# Designing a minibinder against dihydroneopterin aldolase

How do you hold on to a surface where a few greasy side chains lie scattered among charges and amides? That is the problem at this largely helical site on 7,8-dihydroneopterin aldolase from an unclassified Candidatus Peregrinibacteria. A binder has to cover the hydrocarbon without stranding the polar groups beside it.

Here is the target: MDTIHIEDLMLSTCIGITDEERSKPQTVKISVWLRTDISKAAKTDDINDTIDYAEVAKQIQILGKQERKTIERFAEDISQMILQKFDTNDVSVSVRKYCLEETDSVAITIHRSLTS

And here is our 93-residue starting binder: GLSGEEAIARFMRENAEPPPAEEVRSMSREEMKRRRATIKAMVEEGKEELAKAGFSYESVAGDTFALLEFAAPDMAEFKRKAAELLELAKAAQ

Here is the predicted structure of the unmutated complex.
């Protein structure tokens, strides 16, 4: 199965365990791996024959306008949106947050597949 | 009181909770095809309702509709919430 990879989509979102942390937007980076068959679009050169990755990015940015406490919840919401709005049954999502001085960043990476 | 923008934000916090992840994850591929078709229909309905009210789908009002489309379990719930949101958006102009 082929993969469309969106790497390090930057967006600003209100996220954090405490009310104070959530009161100020934070930049996060989102990566997505969409499992799909690209063979039809490779023949037709038509966006309608593949997943429109620009639309995926737009929908992630729209989701990011909602507040959340955890990057785990944001990753889950992104995966569920993708499974419901786009023609893929297998998605991976990574959400990266820059919130600790002791390390560059913290990330969650999740994998979600629909069963038959 | 609340500004029109604050009223919309409050409405969205209270009304745009996505479906539980467990419910979505347990769908078969055939159930998901039906869910995708329903969401596509909601998107088309939302474009029509936004246009009637004078908003484009690419506007801030359209962004809030996209969140409702994801959150609503069916077309009837979507229509009810979308109508309420449009009244708030008109009052905020």
């Amino acid at each position: 199965m082929d993969t469309i990879h969106i790497e390090d989509l930057m967006l600003s979102t209100c996220i954090g365990i405490t009310d104070e942390e959530r009161s100020k937007p934070q930049t996060v980076k989102i990566s997505v791996w969409l499992r799909t068959d690209i063979s039809k679009a490779a023949k037709t050169d038509d966006i309608n024959d593949t997943i429109d990755y620009a639309e995926v990015a737009k929908q992630i940015q729209i989701l990011g306008k909602q507040e959340r406490k955890t990057i785990e919840r944001f990753a889950e919401d992104i995966s569920q949106m993708i499974l419901q709005k786009f023609d893929t049954n297998d998605v991976s999502v990574s959400v990266r947050k820059y919130c600790l001085e002791e390390t560059d960043s913290v990330a969650i990476t999740i994998h979600r597949s629909l069963t038959s | 009181g609340l500004s029109g923008e604050e009223a919309i934000a409050r409405f969205m916090r209270e009304n745009a909770e996505p479906p539980p992840a467990e419910e979505v994850r347990s769908m078969s591929r055939e159930e998901m095809k039906r869910r995708r078709a329903t969401i596509k229909a909601m998107v088309e309905e939302g474009k029509e309702e936004l246009a009637k009210a004078g908003f484009s789908y690419e506007s801030v009002a359209g962004d809030t509709f996209a969140l409702l489309e994801f959150a609503a379990p069916d077309m009837a719930e979507f229509k009810r919430k979308a109508a309420e949101l449009l009244e708030l958006a008109k009052a905020a102009q």

Nothing here is measured at the bench; every structure and binding effect is a computational prediction. In each trial a script changes binder residues in the best design so far, which we call the parent.

## E45->Y/A66->S

We begin with E45, which has no lasting target contact, and A66, which rests on target I62 and hydrogen-bonds through its backbone to target K85. With these changes, predicted affinity climbs, and this becomes the parent. S66 keeps both contacts, Y45 adds none, and binder E58 gains a salt bridge to target K58. That may help, but we cannot credit either change alone.

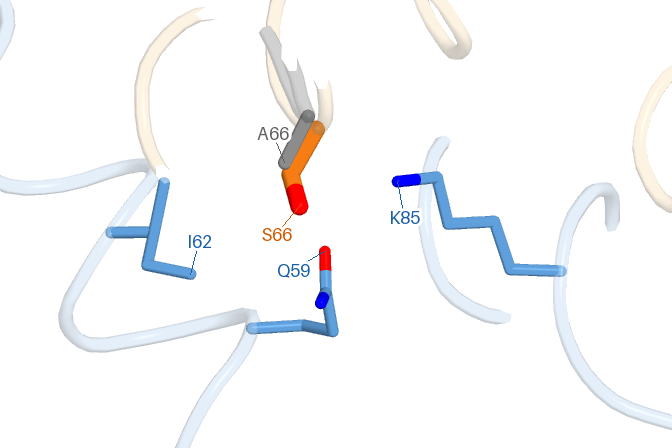
A66->S near target Q59, I62 and K85, with the old side chain gray, the new one orange and the target blue. Throughout, dashed lines are the polar contacts of just the one model drawn; only those that persist from model to model count as bonds in the text.

## R29->N/R35->T

R29 lies against target N89 and L114, bonding to the latter's backbone, while R35 hydrogen-bonds to target Q84. In predicted binding, this pair is a large step backward from the parent. Both replacements merely graze the target and both bonds disappear, so they probably lack the reach.

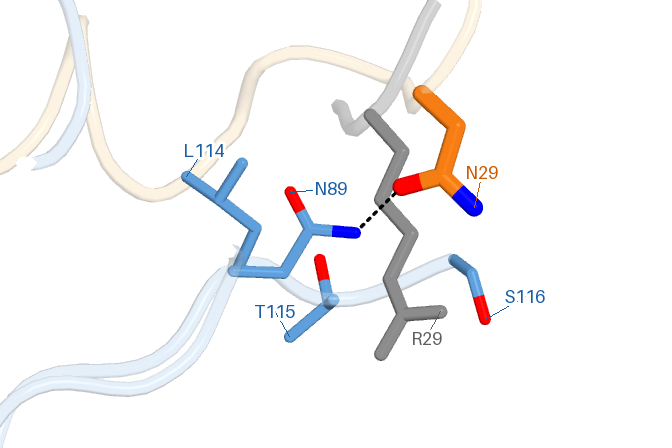
R29->N beside target N89, L114, T115 and S116.

## A21->R/V24->L/D63->W

A21 touches target E76, V24 meets target Q80 and Q84, and D63 sits on target I62 while pairing with target K65. This variant is expected to grip more loosely than the parent. R21 gains a salt bridge to target D77 but approaches positive target R73. L24 loses Q84, and W63 gives up the charge pair. The added bulk apparently fails to repay those costs.

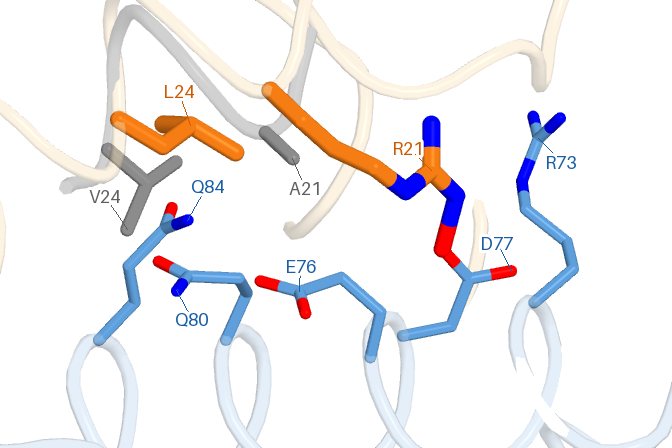
A21->R/V24->L with target R73, E76, D77, Q80 and Q84.

## M32->L/R35->Q

M32 nestles among target L83, Q84 and L114, and R35 bonds to that same Q84. Here predicted affinity slips. Branched L32 misses L83, Q35 loses the hydrogen bond, and binder E17 lets go of target R73. Either shortened side chain could be responsible.

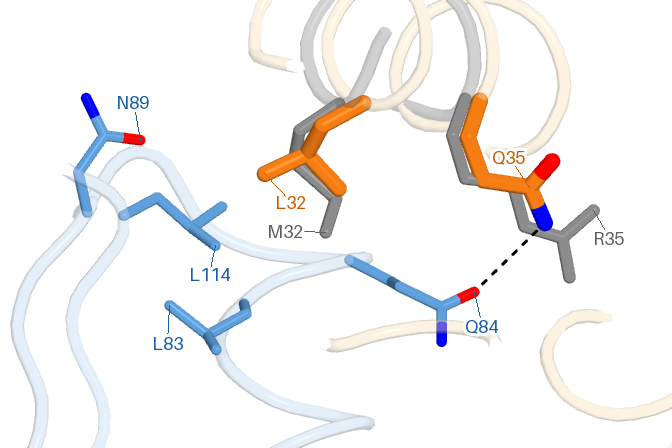
M32->L/R35->Q with target L83, Q84, N89 and L114.

## V43->R/T64->N/P73->K

None of these three binder residues holds a steady target contact. In modelled binding, the set is an improvement, so we carry it forward. R43 only brushes target E55, the others stay clear, and the bridge to target K58 goes. The contacts don't explain this gain.

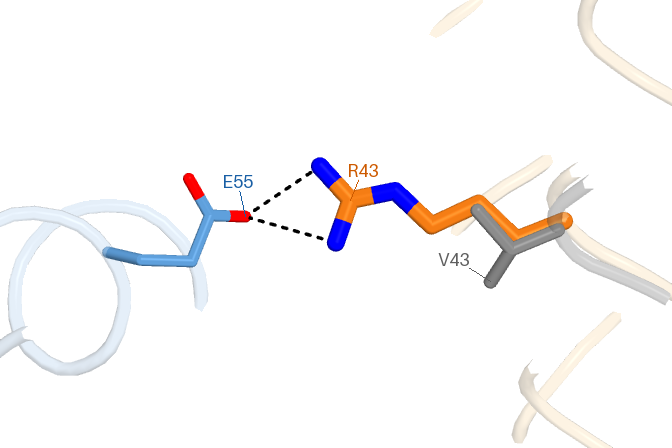
V43->R near target E55.

## M27->L/E58->F

These binder loop residues skim target L114 and K58, respectively. The changed binder is predicted to hold more loosely than the parent. L27 and F58 remain marginal contacts. Removing an acid near a lysine might matter, but the cause is unclear.

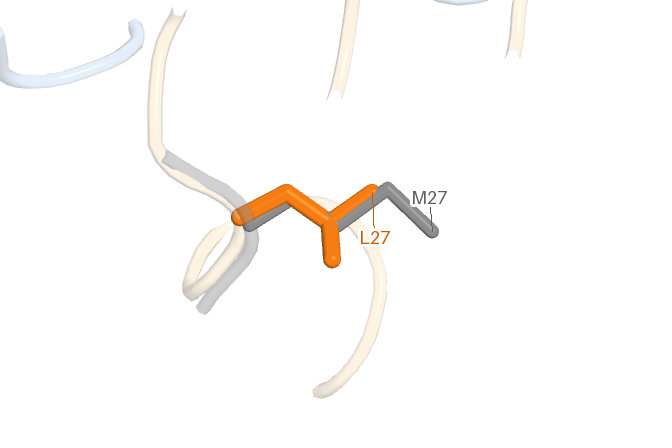
M27->L, with no target residue close enough to draw.

## M32->Q/R43->L

Back to M32, against target L83, Q84 and L114, this time with R43, which grazes target E55. Computed affinity falls. Q32 keeps only L114, L43 makes no steady contact, and binder R29 and R36 lose some packing. An amide is probably a poor substitute for methionine between two leucines.

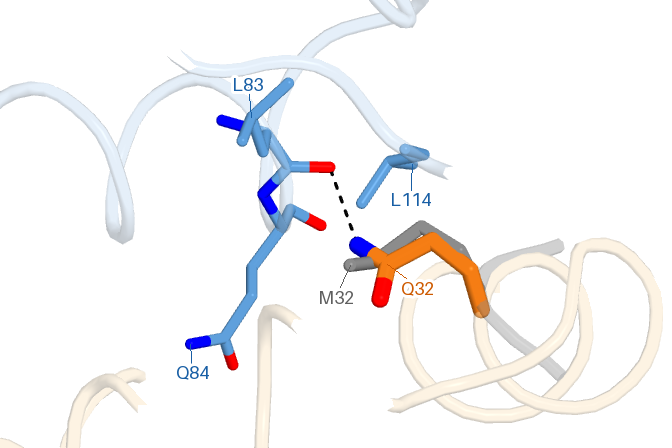
M32->Q among target L83, Q84 and L114.

## R43->D/V60->D

R43 has its faint touch on target E55, and V60 has no steady partner. For predicted binding this is neither gain nor loss, and the parent stays. D43 sits free, while D60 pairs with target K65. An exposed salt bridge may earn little, since water already serves both charges well.

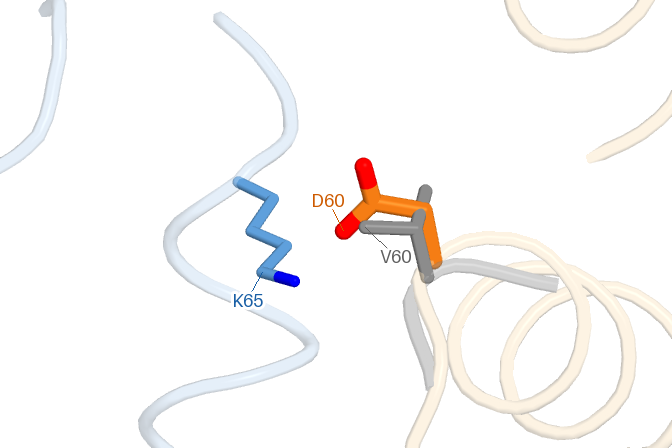
V60->D beside target K65.

## A21->D/R29->I/R35->L/L67->I

On the target, A21 meets E76 and Q80; R29 meets N89, S116 and the L114 backbone; R35 bonds to Q84; and L67 covers I62, L63 and Q66. The modelled grip is far looser than the parent's. D21 trades its packing for a bridge to target R73, and I67 loses target L63. I29 and L35 still touch the target, but their side chains cannot hydrogen-bond, which plausibly contributes.

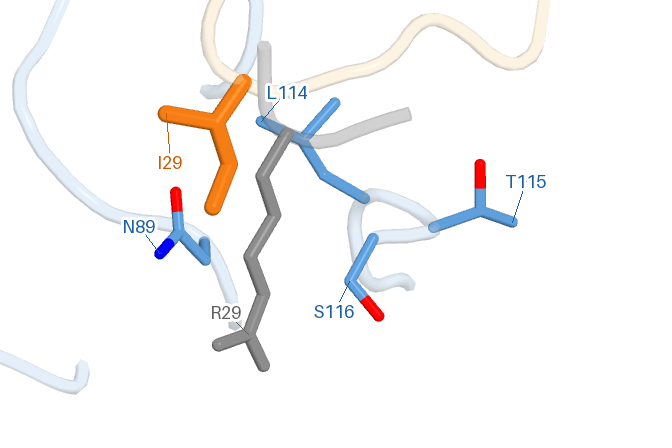
R29->I with target N89, L114, T115 and S116.

## R29->H/M32->F/E69->D

R29 bonds to the target's L114 backbone, M32 fills the neighboring leucine patch, and E69 pairs with target K85. Predicted affinity drops sharply. Yet H29 keeps the bond, F32 the same neighbors and D69 the bridge. Binder R35 and R36 do lose packing against target Q84 and F86, so perhaps the rigid phenyl ring displaces their helix.

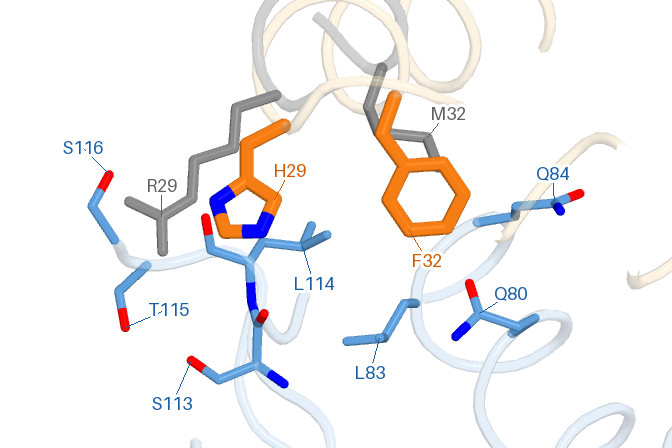
R29->H/M32->F, with the old binder laid onto the new pose, near target L83, Q84 and S113 to S116.

## P19->A/R29->A/E44->K/S66->W

P19 grazes target Q84, R29 reaches target N89, L114 and S116, E44 is free, and S66 meets target I62 and K85. In computed binding, this is a major step backward. A19 and K44 have no steady partners, and A29 only skims target T115. W66 spreads across target Q59, I62, L63, M81 and K85 but loses the backbone bond. That broader coverage apparently cannot offset the losses, and may itself crowd the interface.

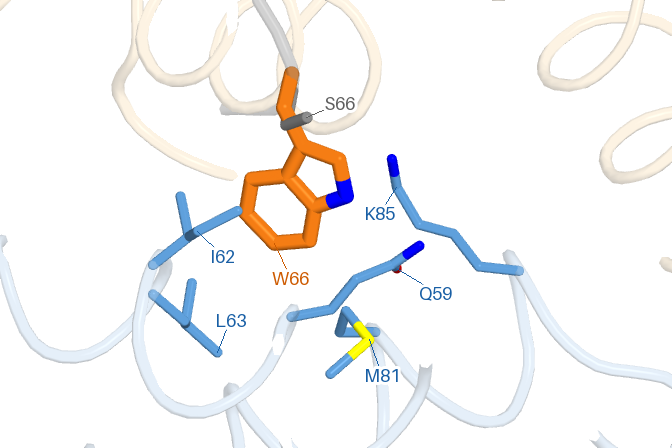
S66->W among target Q59, I62, L63, M81 and K85.

## P18->N/R25->G/R29->K/R43->Q

P18 brushes target R73 and D77, and R43 brushes target E55. R25 pairs with target E76 beside positive target R112, while R29 holds the target's tail. We get a predicted grip about as tight as the parent's, so nothing carries forward. N18 bonds to target Q66, R73 and D77, and K29 preserves packing while bonding backbone to backbone with target T115. G25 and Q43 hardly touch, and binder E17 loses its bridge. Gains and losses may cancel.

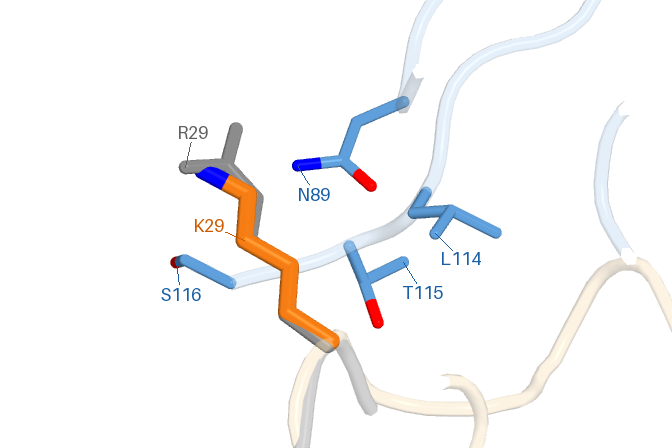
R29->K with target N89, L114, T115 and S116.

## R29->H/E58->D

Again we change R29, at target N89, L114 and S116, now with E58, which skims target K58. Predicted affinity is preserved, and we keep the parent. H29 retains those neighbors and the backbone bond, and D58 bridges to K58. So histidine seems acceptable, pointing to M32->F or E69->D in the earlier collapse.

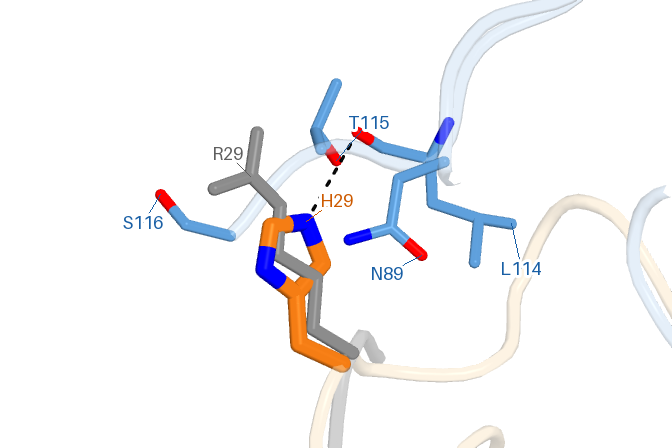
R29->H beside target N89, L114, T115 and S116.

## E48->R/E58->D/V60->D/F70->L

E48 and V60 lack steady partners, E58 skims target K58, and F70 lies across target L63, Q80, M81 and Q84. In predicted binding, this improves on the parent and replaces it. D58 and D60 pair with target K58 and K65, R48 stays free, and L70 settles against target M81, Q84 and K85. Both acids appeared in neutral trials, so leucine may fit better, though nothing isolates it.

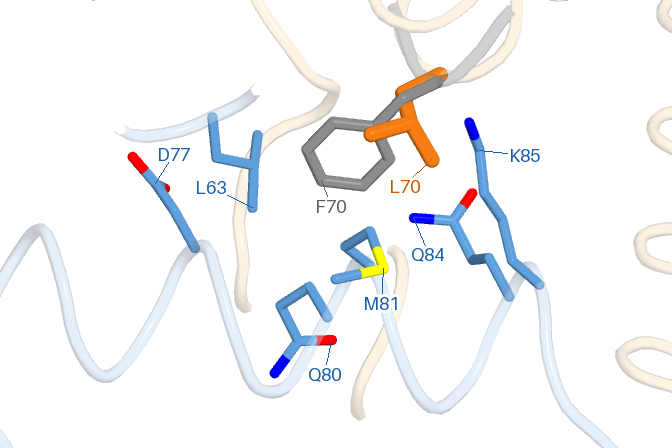
F70->L with target L63, D77, Q80, M81, Q84 and K85.

## R25->A/R36->W

R25 pairs with target E76. R36 bonds to the target backbone at L83, F86 and T88, bonds to target N89, and pairs with target D87. The binder is expected to grip far more loosely, and no reliable bound arrangement emerges. Since an earlier variant tolerated losing R25, suspicion falls on R36. Its guanidinium can supply carbonyls at a helix end with several hydrogen bonds, which tryptophan cannot match.

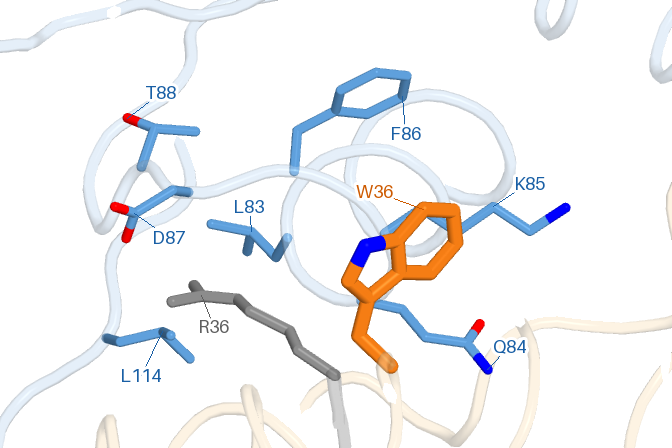
R36->W near target L83 to T88 and L114.

## A21->S/N64->D

A21 rests against target E76 and Q80, while N64 has no steady contact. Modelled affinity holds level, and the parent remains. S21 keeps both neighbors and D64 stays free, suggesting there is room for a small hydroxyl.

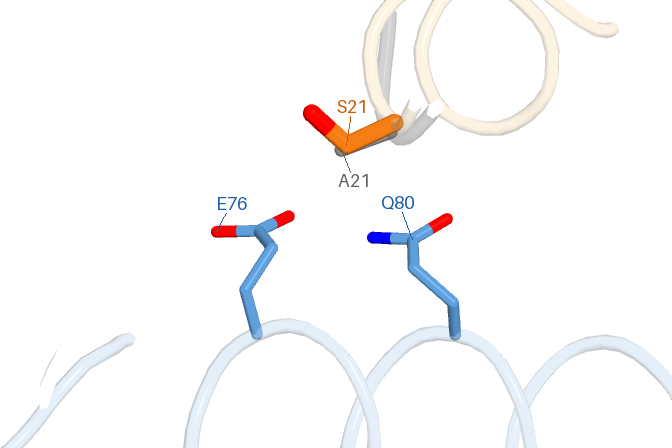
A21->S beside target E76 and Q80.

## R43->E/D60->N/D63->F/L70->Q

R43 now sits near positive target K85, D60 and D63 both pair with target K65, and L70 covers target M81, Q84 and K85. In predicted binding, this is a long step backward. E43 is free, both K65 bridges vanish, Q70 loses Q84, and binder S66 loses its backbone bond. Abandoning the lysine and putting an amide against methionine could both hurt.

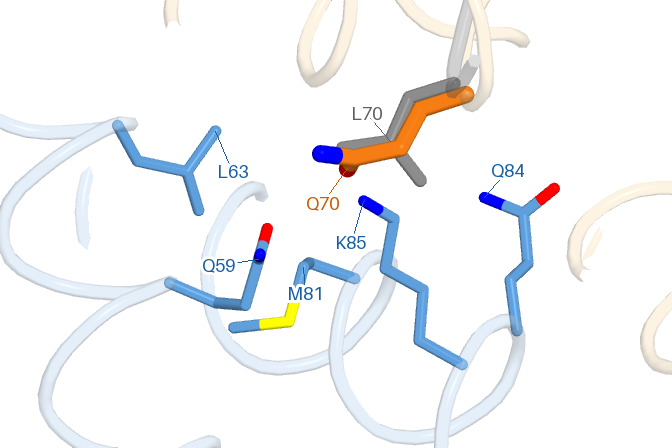
L70->Q among target Q59, L63, M81, Q84 and K85.

## R43->M/L67->I

R43 neighbors target K85, and L67 covers target I62, L63 and Q66. The expected grip is about the same, so the parent stands. M43 makes no steady contact and I67 loses L63. That contact looks dispensable, unless relief of the charge repulsion masks its cost.

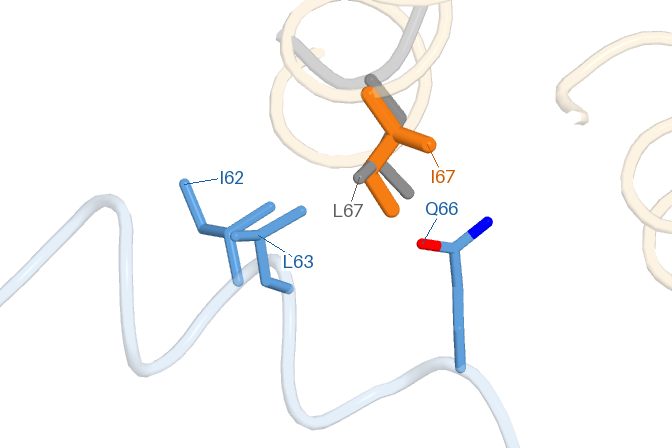
L67->I with target I62, L63 and Q66.

## What this target wants

Our best design combines E45->Y/A66->S, V43->R/T64->N/P73->K and E48->R/E58->D/V60->D/F70->L. It is predicted to bind far better than the start, with a confidently modelled interface.

Its sequence is: GLSGEEAIARFMRENAEPPPAEEVRSMSREEMKRRRATIKAMREYGKRELAKAGFSYDSDAGDNFSLLELAAKDMAEFKRKAAELLELAKAAQ

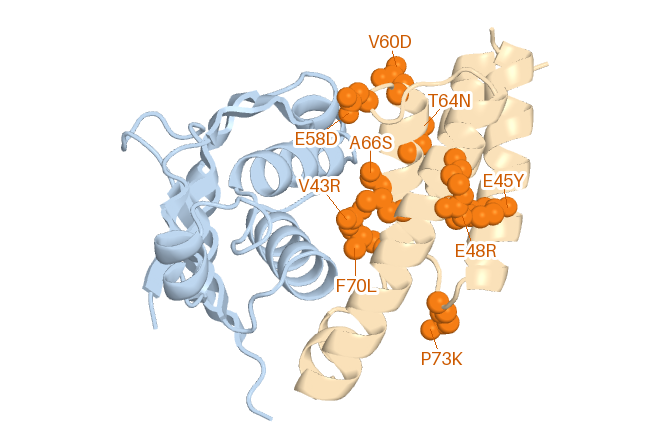
The final complex, with the target pale blue, the binder pale orange and side chains that differ from the start as orange spheres.

The predictions favor arginine at binder position 36, against the target's helix end, and at 35, bonding to target Q84. Binder position 32 prefers flexible methionine between target L83 and L114. Position 29 accepts arginine, lysine or histidine, which can touch the target's tail while keeping a hydrogen bond.

Elsewhere on the binder, they favor small residues at 21 and 66, aliphatic ones at 67 and 70, and acids facing target K58, K65 and K85, though an extra salt bridge alone promises little. Position 43 is permissive.

Most of these preferences are inferred from combined changes. With that caution, avoid shortening the binder's 35, stripping the hydrogen-bonding side chain from 29, putting amides at 32 or 70, or forcing aromatic rings into 32, 36, 63 or 66.